The target is a CENP-V/GFA domain-containing protein from Pseudomonadota.

Target sequence: MPVKWVAHCHCTRCRRAHGAAFVTWVGMEEARVGIEDPEGALRWHVAVGGGQRGFCSHCGSPMLFKGERWPGELHIARALFTDALEQLPQAHAYYDTHVDWFEVGDALPKKPAPEA

Starting nanobody, numbered sequentially: QVQLQESGGGLVQAGGSLRLSCTTSGFISGIYKISWFRQAPGEEREFVGAISISGGSPDYADSVKGRFTISRDNAKNTFYLQMNSLKTEDTAVYYCAAHNELRIHEGILLRIVYWGQGTQVTVSS

Folding the sequences together gives this model.
């Protein structure tokens, strides 16, 4: 299965890019996933620092991410899936930068940014 | 996750027949097509044929039309490749593949292919 992980990201870059308290990402192995875009909706923006963010050119919705820290991965915003996906979120990543006005109510592990 | 297992490979004389099976297991929601590929030593994988989950006639590569038939067993999640009138050029590792799609925003589709491990078919002269 090309889905490698599902996690809630609380990092400041994701919060800014989506205007949200956190973003739930589906991390997929890029080599095993083809993208079809018959309506020509997908556009890419190269962020400061080299990350690439795909967004919908029709409505502005941020959709996709890839970056050098995750070679070979395509990250897809979980909220955009209209079909069922078996995999459930496994953790809260980058929780050290979570917002102070919203509390998560699940029991998933809360992990800080990786040391590196 | 979808898992695939091929079986039924072996040694057969030219002109003979062999039936391959592809058993699917795991989370199968969103699978729309099962296909067969083959790979001879030193060559790239070659399309053999495909069958849609929703029905319709199977599609075949020109090199196998009239000799190979794809079918399925609805009750067992098993797909078959019936190979008749085998030739030495049919010698290869045969793979089944399951094709999944996941819809996201604005009609964008993620196309995902799951591969089996392969089964060897050897046709002797």
């Amino acid at each position: 299965m090309p889905v490698k992980w599902v996690a809630h990201c609380h990092c400041t870059r994701c919060r800014r890019a989506h205007g949200a308290a956190f973003v739930t990402w589906v991390g997929m192995e890029e080599a095993r996933v083809g993208i079809e875009d018959p309506e020509g909706a997908l556009r890419w923006h190269v962020a400061v620092g080299g990350g690439q963010r795909g967004f919908c050119s029709h409505c502005g919705s941020p959709m996709l991410f890839k970056g050098e820290r995750w070679p070979g991965e395509l990250h897809i915003a979980r909220a955009l899936f209209t079909d069922a996906l078996e995999q459930l979120p496994q953790a809260h990543a980058y929780y050290d930068t979570h917002v102070d006005w919203f509390e998560v109510g699940d029991a998933l592990p809360k992990k800080p940014a990786p040391e590196a | 996750q979808v898992q695939l297992q091929e079986s039924g490979g072996g040694l057969v004389q030219a002109g003979g027949s062999l039936r391959l099976s592809c058993t699917t297991s795991g989370f199968i929601s969103g699978i729309y097509k099962i296909s067969w590929f083959r790979q001879a030593p030193g060559e790239e994988r070659e399309f053999v044929g495909a069958i849609s989950i929703s029905g319709g006639s199977p599609d075949y590569a020109d090199s196998v039309k009239g000799r190979f038939t794809i079918s399925r067993d609805n009750a067992k999640n098993t797909f078959y490749l019936q190979m008749n009138s085998l030739k030495t050029e049919d010698t290869a590792v045969y793979y089944c593949a399951a094709h999944n799609e996941l819809r996201i925003h604005e009609g964008i589709l993620l196309r995902i292919v799951y591969w089996g491990q392969g089964t060897q078919v050897t046709v002797s002269s």

All structures and binding outcomes here are computer predictions rather than measurements.

Q: Assume p.Glu106Phe and p.Leu110Met are introduced into the starting binder, the initial reference. Is binding predicted to drop?

A: Yes, it is predicted to drop. In the reference's CDR3 loop, Glu106 touches target Cys56 and hydrogen-bonds to His58, while Leu110 rests against target Met28, Val33, Ile76 and Phe81. The variant cannot be placed reliably, so the cause is unclear.

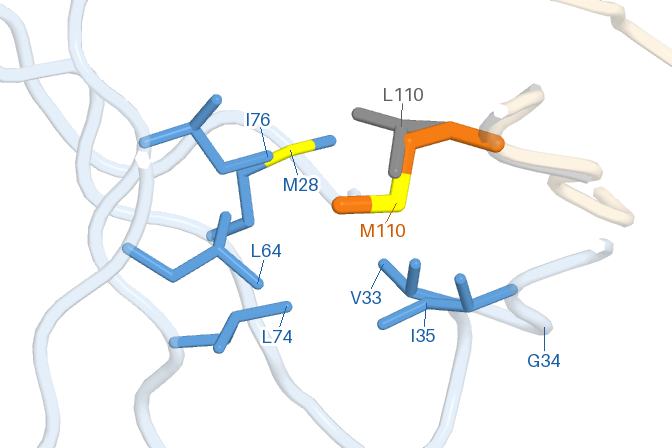
Close-up of p.Leu110Met near target Met28, Val33 and Ile76, with the old side chain gray, the new orange and target residues blue. Throughout, dashed lines are the polar contacts of just the one model drawn; the text counts only contacts that most of the models share.

Q: After p.Leu102Ile and p.His105Trp, does binding go down?

A: Yes, predicted binding goes down. Binder residue 102 still touches target Phe81. His105, however, meets target Cys56, Cys59, Met63 and Leu80, with a backbone bond to the last, whereas tryptophan keeps only Cys59. The larger ring may not fit.

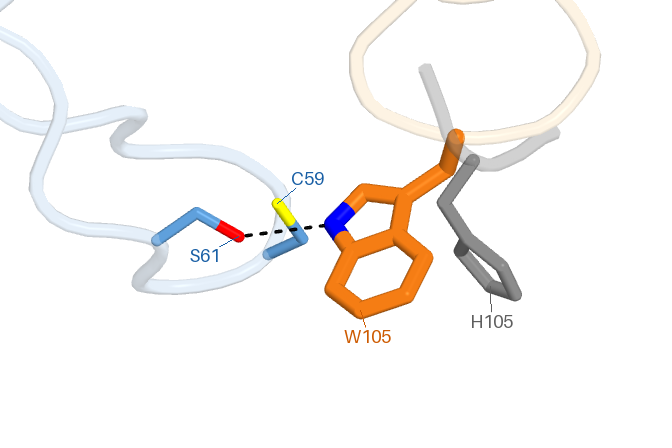
p.His105Trp near target Cys59 and Ser61, with the old binder overlaid on the new pose.

Q: Consider p.Phe27Tyr with p.Leu109Ile. Does the pair raise, lower or preserve binding?

A: It preserves predicted binding, and the reference stays. Either ring at CDR1 position 27 lies against target Glu86. Binder residue 109 holds target Glu36 through its backbone, which isoleucine can also do.

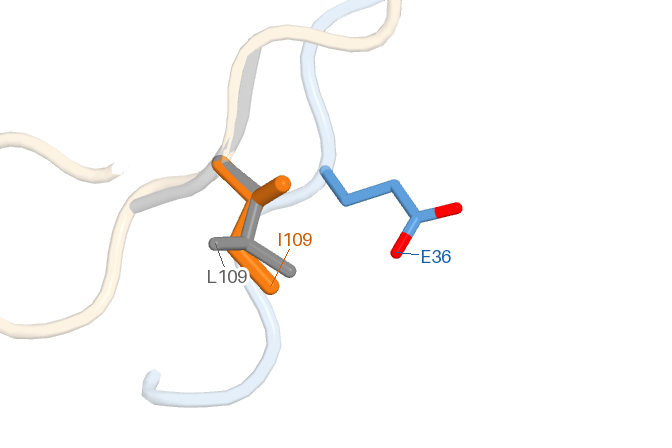
p.Leu109Ile beside target Glu36.

Q: Is the variant with p.Phe27Asn and p.Leu110Ala worse at binding than the reference?

A: No, they are predicted to be comparable, and neither substitution is kept. Binder Asn27 still reaches target Glu86. Ala110 only grazes the target's hydrophobic patch around Val33 and Ile76, suggesting that leucine's bulk is dispensable here.

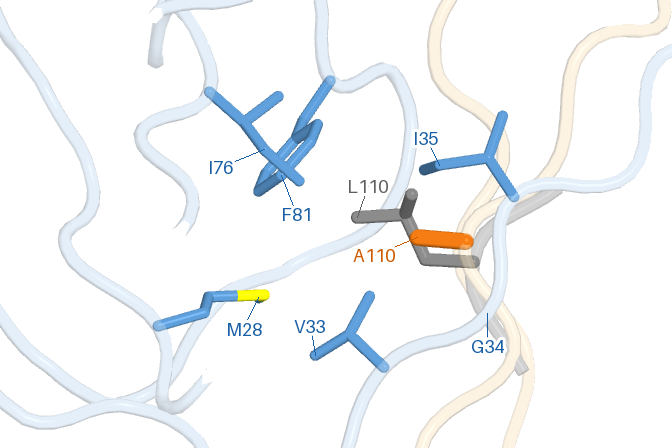
p.Leu110Ala among target Met28, Val33, Ile76 and Phe81.

Q: Is the effect of p.Phe27Lys with p.Arg103Asn on affinity enhancing, neutral or detrimental?

A: Detrimental, by prediction. Binder Arg103 bonds to target Thr82 and forms a salt bridge with Asp83, while asparagine finds no lasting partner. Binder Lys27 also leaves target Glu86. Either loss could contribute.

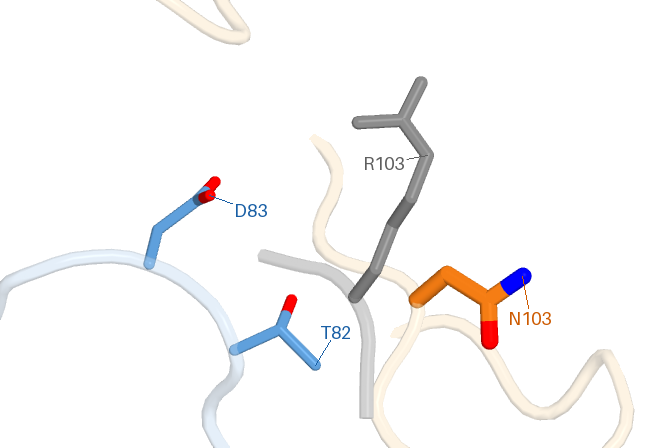
p.Arg103Asn near target Thr82 and Asp83.

Q: Following p.Ile104Trp and p.Ile108His, how does the binder compare with the reference?

A: It is predicted to bind comparably, so the starting design remains the reference. Of target Ile76, Leu80 and Phe81, binder residue 104 retains only Leu80. Residue 108 moves from target Asp37 and Met63 to Cys56, His58 and Cys59. The binder sits differently, perhaps offsetting lost contacts with new ones.

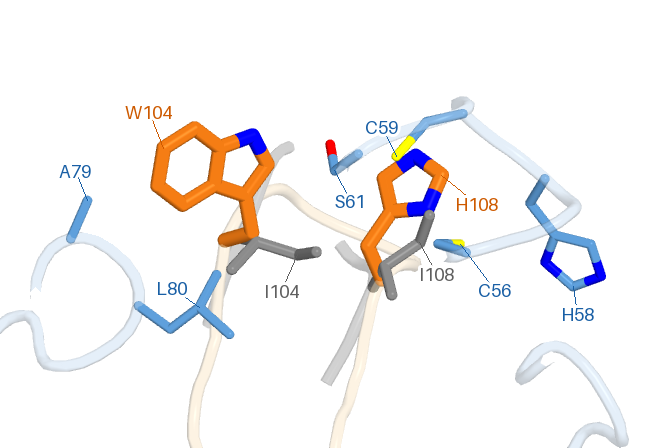
p.Ile104Trp and p.Ile108His near target Cys56, His58 and Leu80, with the old binder overlaid on the new pose.

Q: Suppose p.Leu109Arg and p.Arg111Phe are introduced. Is binding predicted to drop?

A: No, it is predicted to rise, and this variant becomes the reference. Both positions keep their backbone bonds to the target strand carrying Gly34 and Glu36. Binder Arg109 takes over the salt bridge to Glu36, while Phe111 adds contact with target Ile35. Tyr32 and Lys33 of CDR1 now engage Glu36 too. Surrounding that acidic side chain with positive charges and a hydrogen bond plausibly outweighs the contacts lost by binder Gln1.

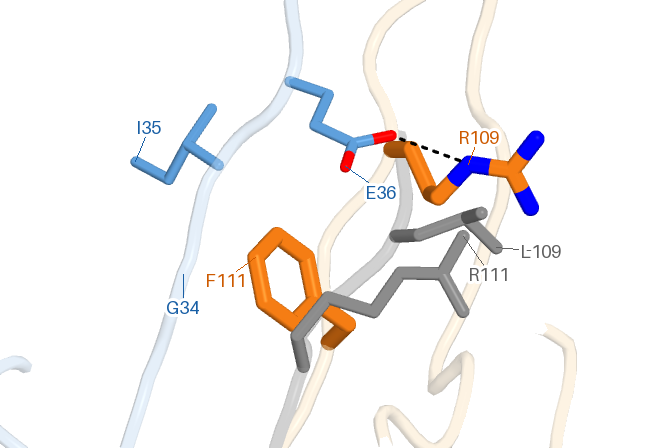
p.Arg111Phe and p.Leu109Arg along target Gly34, Ile35 and Glu36.

Q: With p.Glu106Gln and p.Ile108Trp, does binding go down?

A: Yes, modelled binding falls. Binder residue 106 lets go of target Cys56. Trp108 gains target Ile35 and Asp37 but loses Leu42, so touching more residues need not mean fitting better.

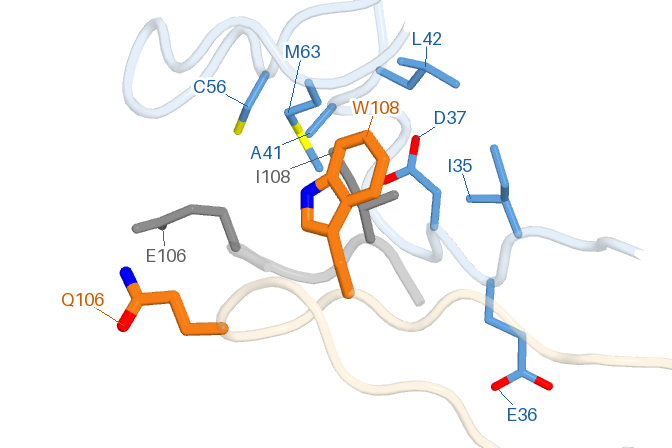
p.Ile108Trp and p.Glu106Gln near target Asp37, Leu42 and Cys56.

Q: Take p.Leu102Tyr with p.Ile112Met. Is binding raised, lowered or preserved?

A: Predicted binding is lowered. Binder Tyr102 keeps target Phe81 but trades Met1 for Met28 and Leu85, and binder Met112 loses target Val33. CDR1 also releases target Glu36, which may undo part of the earlier gain.

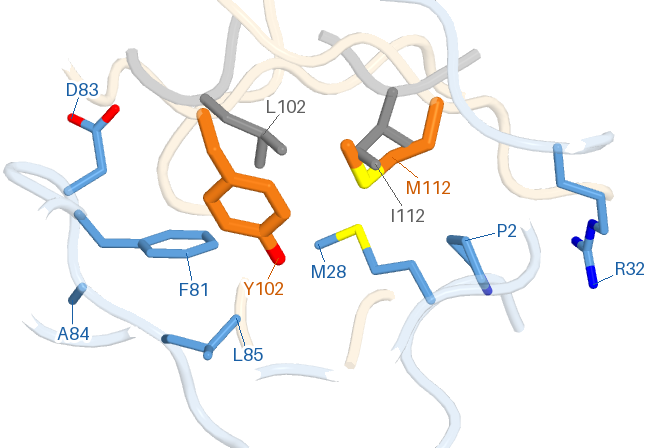
p.Leu102Tyr and p.Ile112Met near target Pro2, Met28 and Phe81.

Q: Does a variant carrying p.Arg103Pro and p.Phe111Arg bind worse than the reference?

A: Yes, it is computed to bind worse. Binder Pro103 leaves target Thr82 and merely brushes Leu80. The restored Arg111 regains its salt bridge with target Glu36 but loses Ile35, and CDR1 detaches from Glu36. Both proline's rigidity and competition for that glutamate are possible causes.

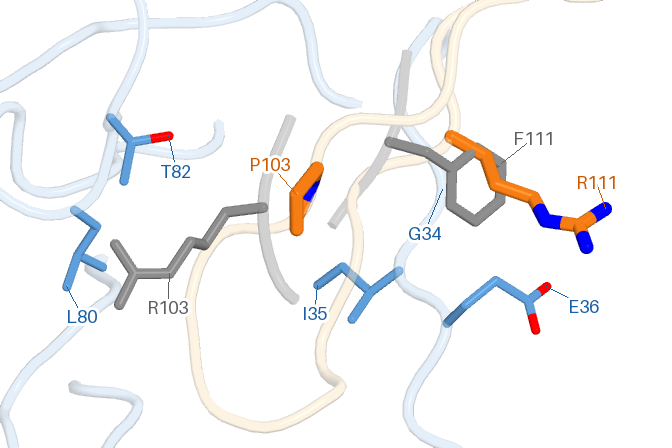
p.Phe111Arg and p.Arg103Pro near target Ile35, Glu36 and Thr82.

Q: How would you classify p.Arg109Gly with p.Ile112Pro: enhancing, neutral or detrimental?

A: Strongly detrimental to predicted affinity. No dependable bound arrangement emerges. Glycine removes the side chain that pairs with target Glu36, and proline replaces an isoleucine lying against target Pro2, Met28 and Val33. Both are poor strand formers and may disrupt the backbone pairing.

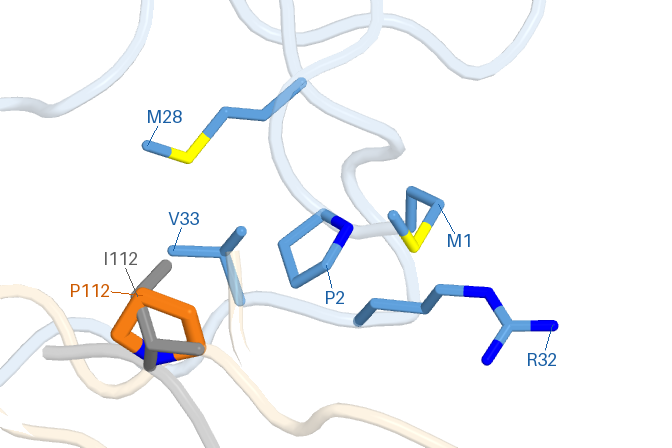
p.Ile112Pro near target Pro2, Met28 and Val33.

Q: Following p.Leu102Ala and p.Glu106His, how does binding compare with the reference?

A: It is predicted to be far worse. Binder Ala102 keeps target Phe81 but loses Met1, while His106 adds target His58 and Cys59. Reduced hydrophobic burial at 102 may matter, but the contacts do not explain so large a drop.

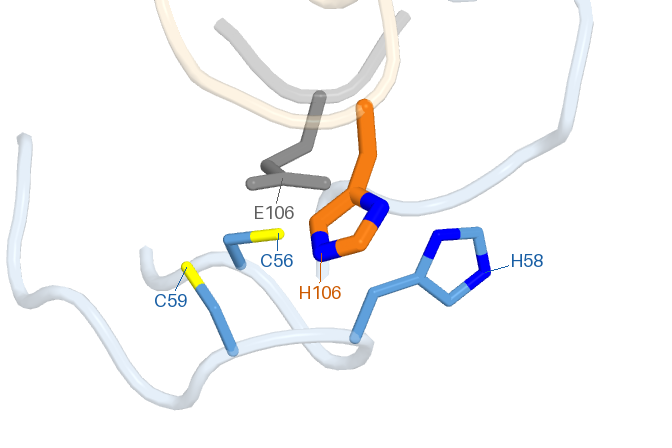
p.Glu106His beside target Cys56, His58 and Cys59.

Q: Assume p.Ile108Val and p.Arg109Asn are made. Is binding expected to drop?

A: Yes, a drop is expected. The shorter Val108 no longer reaches target Cys56. Asn109 keeps the backbone bond to target Glu36 but, being uncharged, cannot form the salt bridge. This round does not separate the two losses.

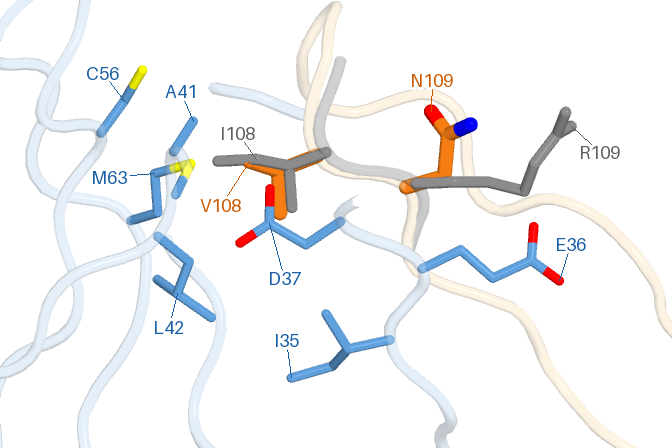
p.Ile108Val and p.Arg109Asn near target Glu36, Leu42 and Cys56.

Q: Does binding go down after p.Glu106Arg and p.Phe111Tyr?

A: No, predicted binding stays level, and the reference is unchanged. Binder Tyr111 matches phenylalanine's contacts with target Gly34, Ile35 and Glu36. Arg106 reverses a charge and adds target His58 and Cys59, with no evident net benefit.

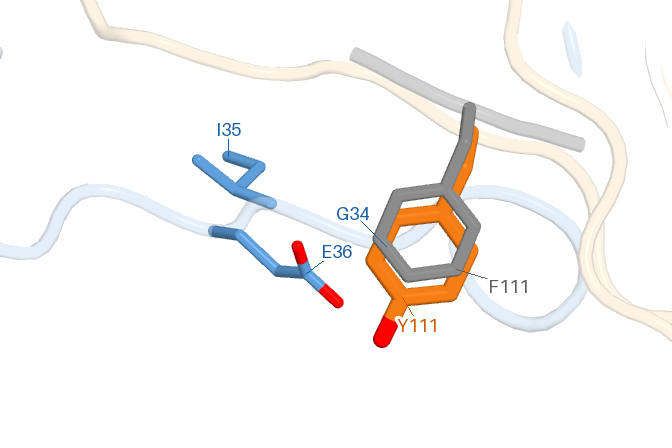
p.Phe111Tyr along target Gly34, Ile35 and Glu36.

Q: Consider p.Arg103Val with p.Ile104Lys. Do they raise, lower or preserve binding?

A: They raise predicted binding greatly, giving a new reference. Beforehand, binder Arg103 only leans on target Thr82, and Ile104 has no stable partner. Now Val103 sits against the target's hydrophobic Leu80 and Phe81, while binder Glu101, Leu102 and Lys104 all hydrogen-bond with target Thr82, the latter two in bonds involving backbone. The loop seems to settle into a better fit, though neither substitution can be credited alone.

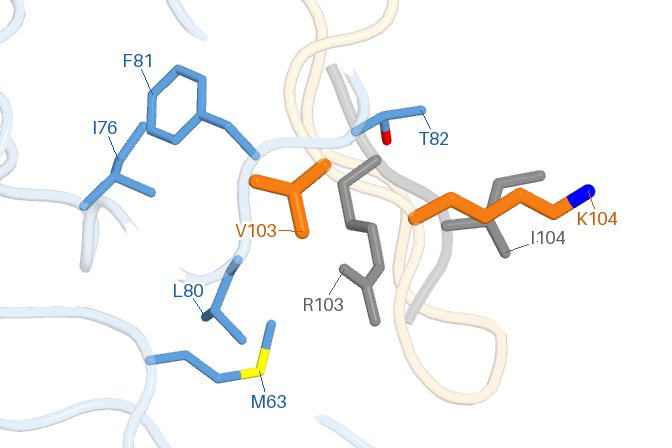
p.Arg103Val and p.Ile104Lys near target Leu80, Phe81 and Thr82.

Q: Is the variant with p.Leu102Asp and p.Val103Thr worse at binding than the reference?

A: Yes, it is predicted to be far worse. No trustworthy complex results. In the reference, Leu102 touches target Met1, Val33 and Phe81, and Val103 touches target Leu80 and Phe81. Burying a charge and a hydroxyl against this oily surface is probably costly.

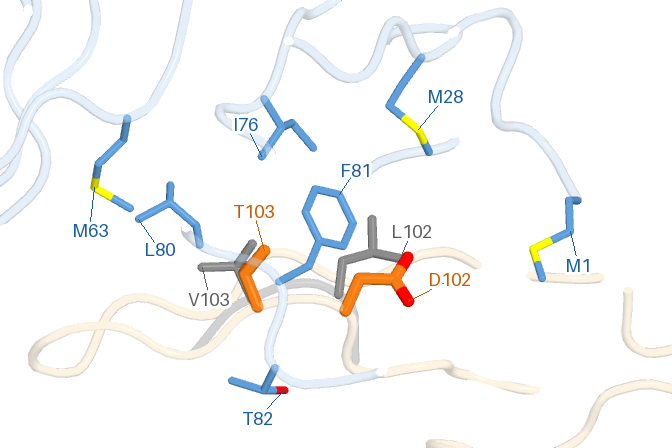
p.Leu102Asp and p.Val103Thr near target Met1, Leu80 and Phe81.

Q: Which design is best overall?

A: The one carrying p.Arg103Val, p.Ile104Lys, p.Leu109Arg and p.Arg111Phe. It is predicted to bind far better than the start, with a confidently modelled interface.

Final sequence: QVQLQESGGGLVQAGGSLRLSCTTSGFISGIYKISWFRQAPGEEREFVGAISISGGSPDYADSVKGRFTISRDNAKNTFYLQMNSLKTEDTAVYYCAAHNELVKHEGIRLFIVYWGQGTQVTVSS

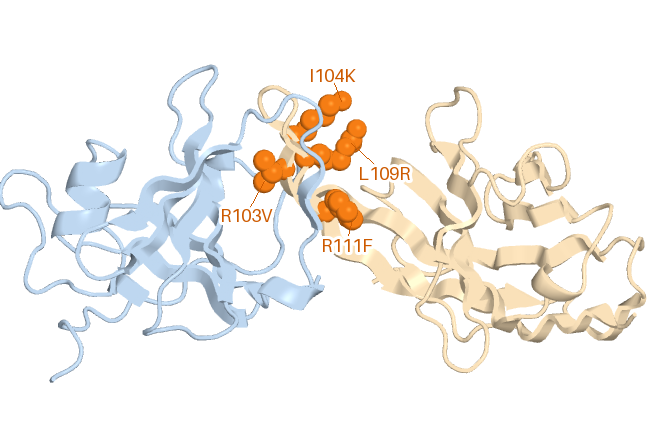
The final complex, with the target pale blue, the binder pale orange and side chains that differ from the start as orange spheres.

Q: What does this target want from a binder?

A: The predictions favor a CDR3 anchored in two places. Along the target strand from Gly34 to Glu36, they favor backbone pairing, arginine at binder position 109 and an aromatic ring at 111, supported by binder Tyr32 and Lys33. Around target Leu80 to Thr82, they favor hydrophobic leucine and valine at binder positions 102 and 103, alongside Lys104 and hydrogen bonds to Thr82. Binder His105, Ile108 and Ile112 supply further packing, while position 110 appears able to shrink.

Because the substitutions come in pairs, individual preferences remain inferences. The predictions argue against small or charged residues at 102, tryptophan at 105 or 108, loss of the positive charge at 109, and glycine or proline in the stretch that pairs with the target strand.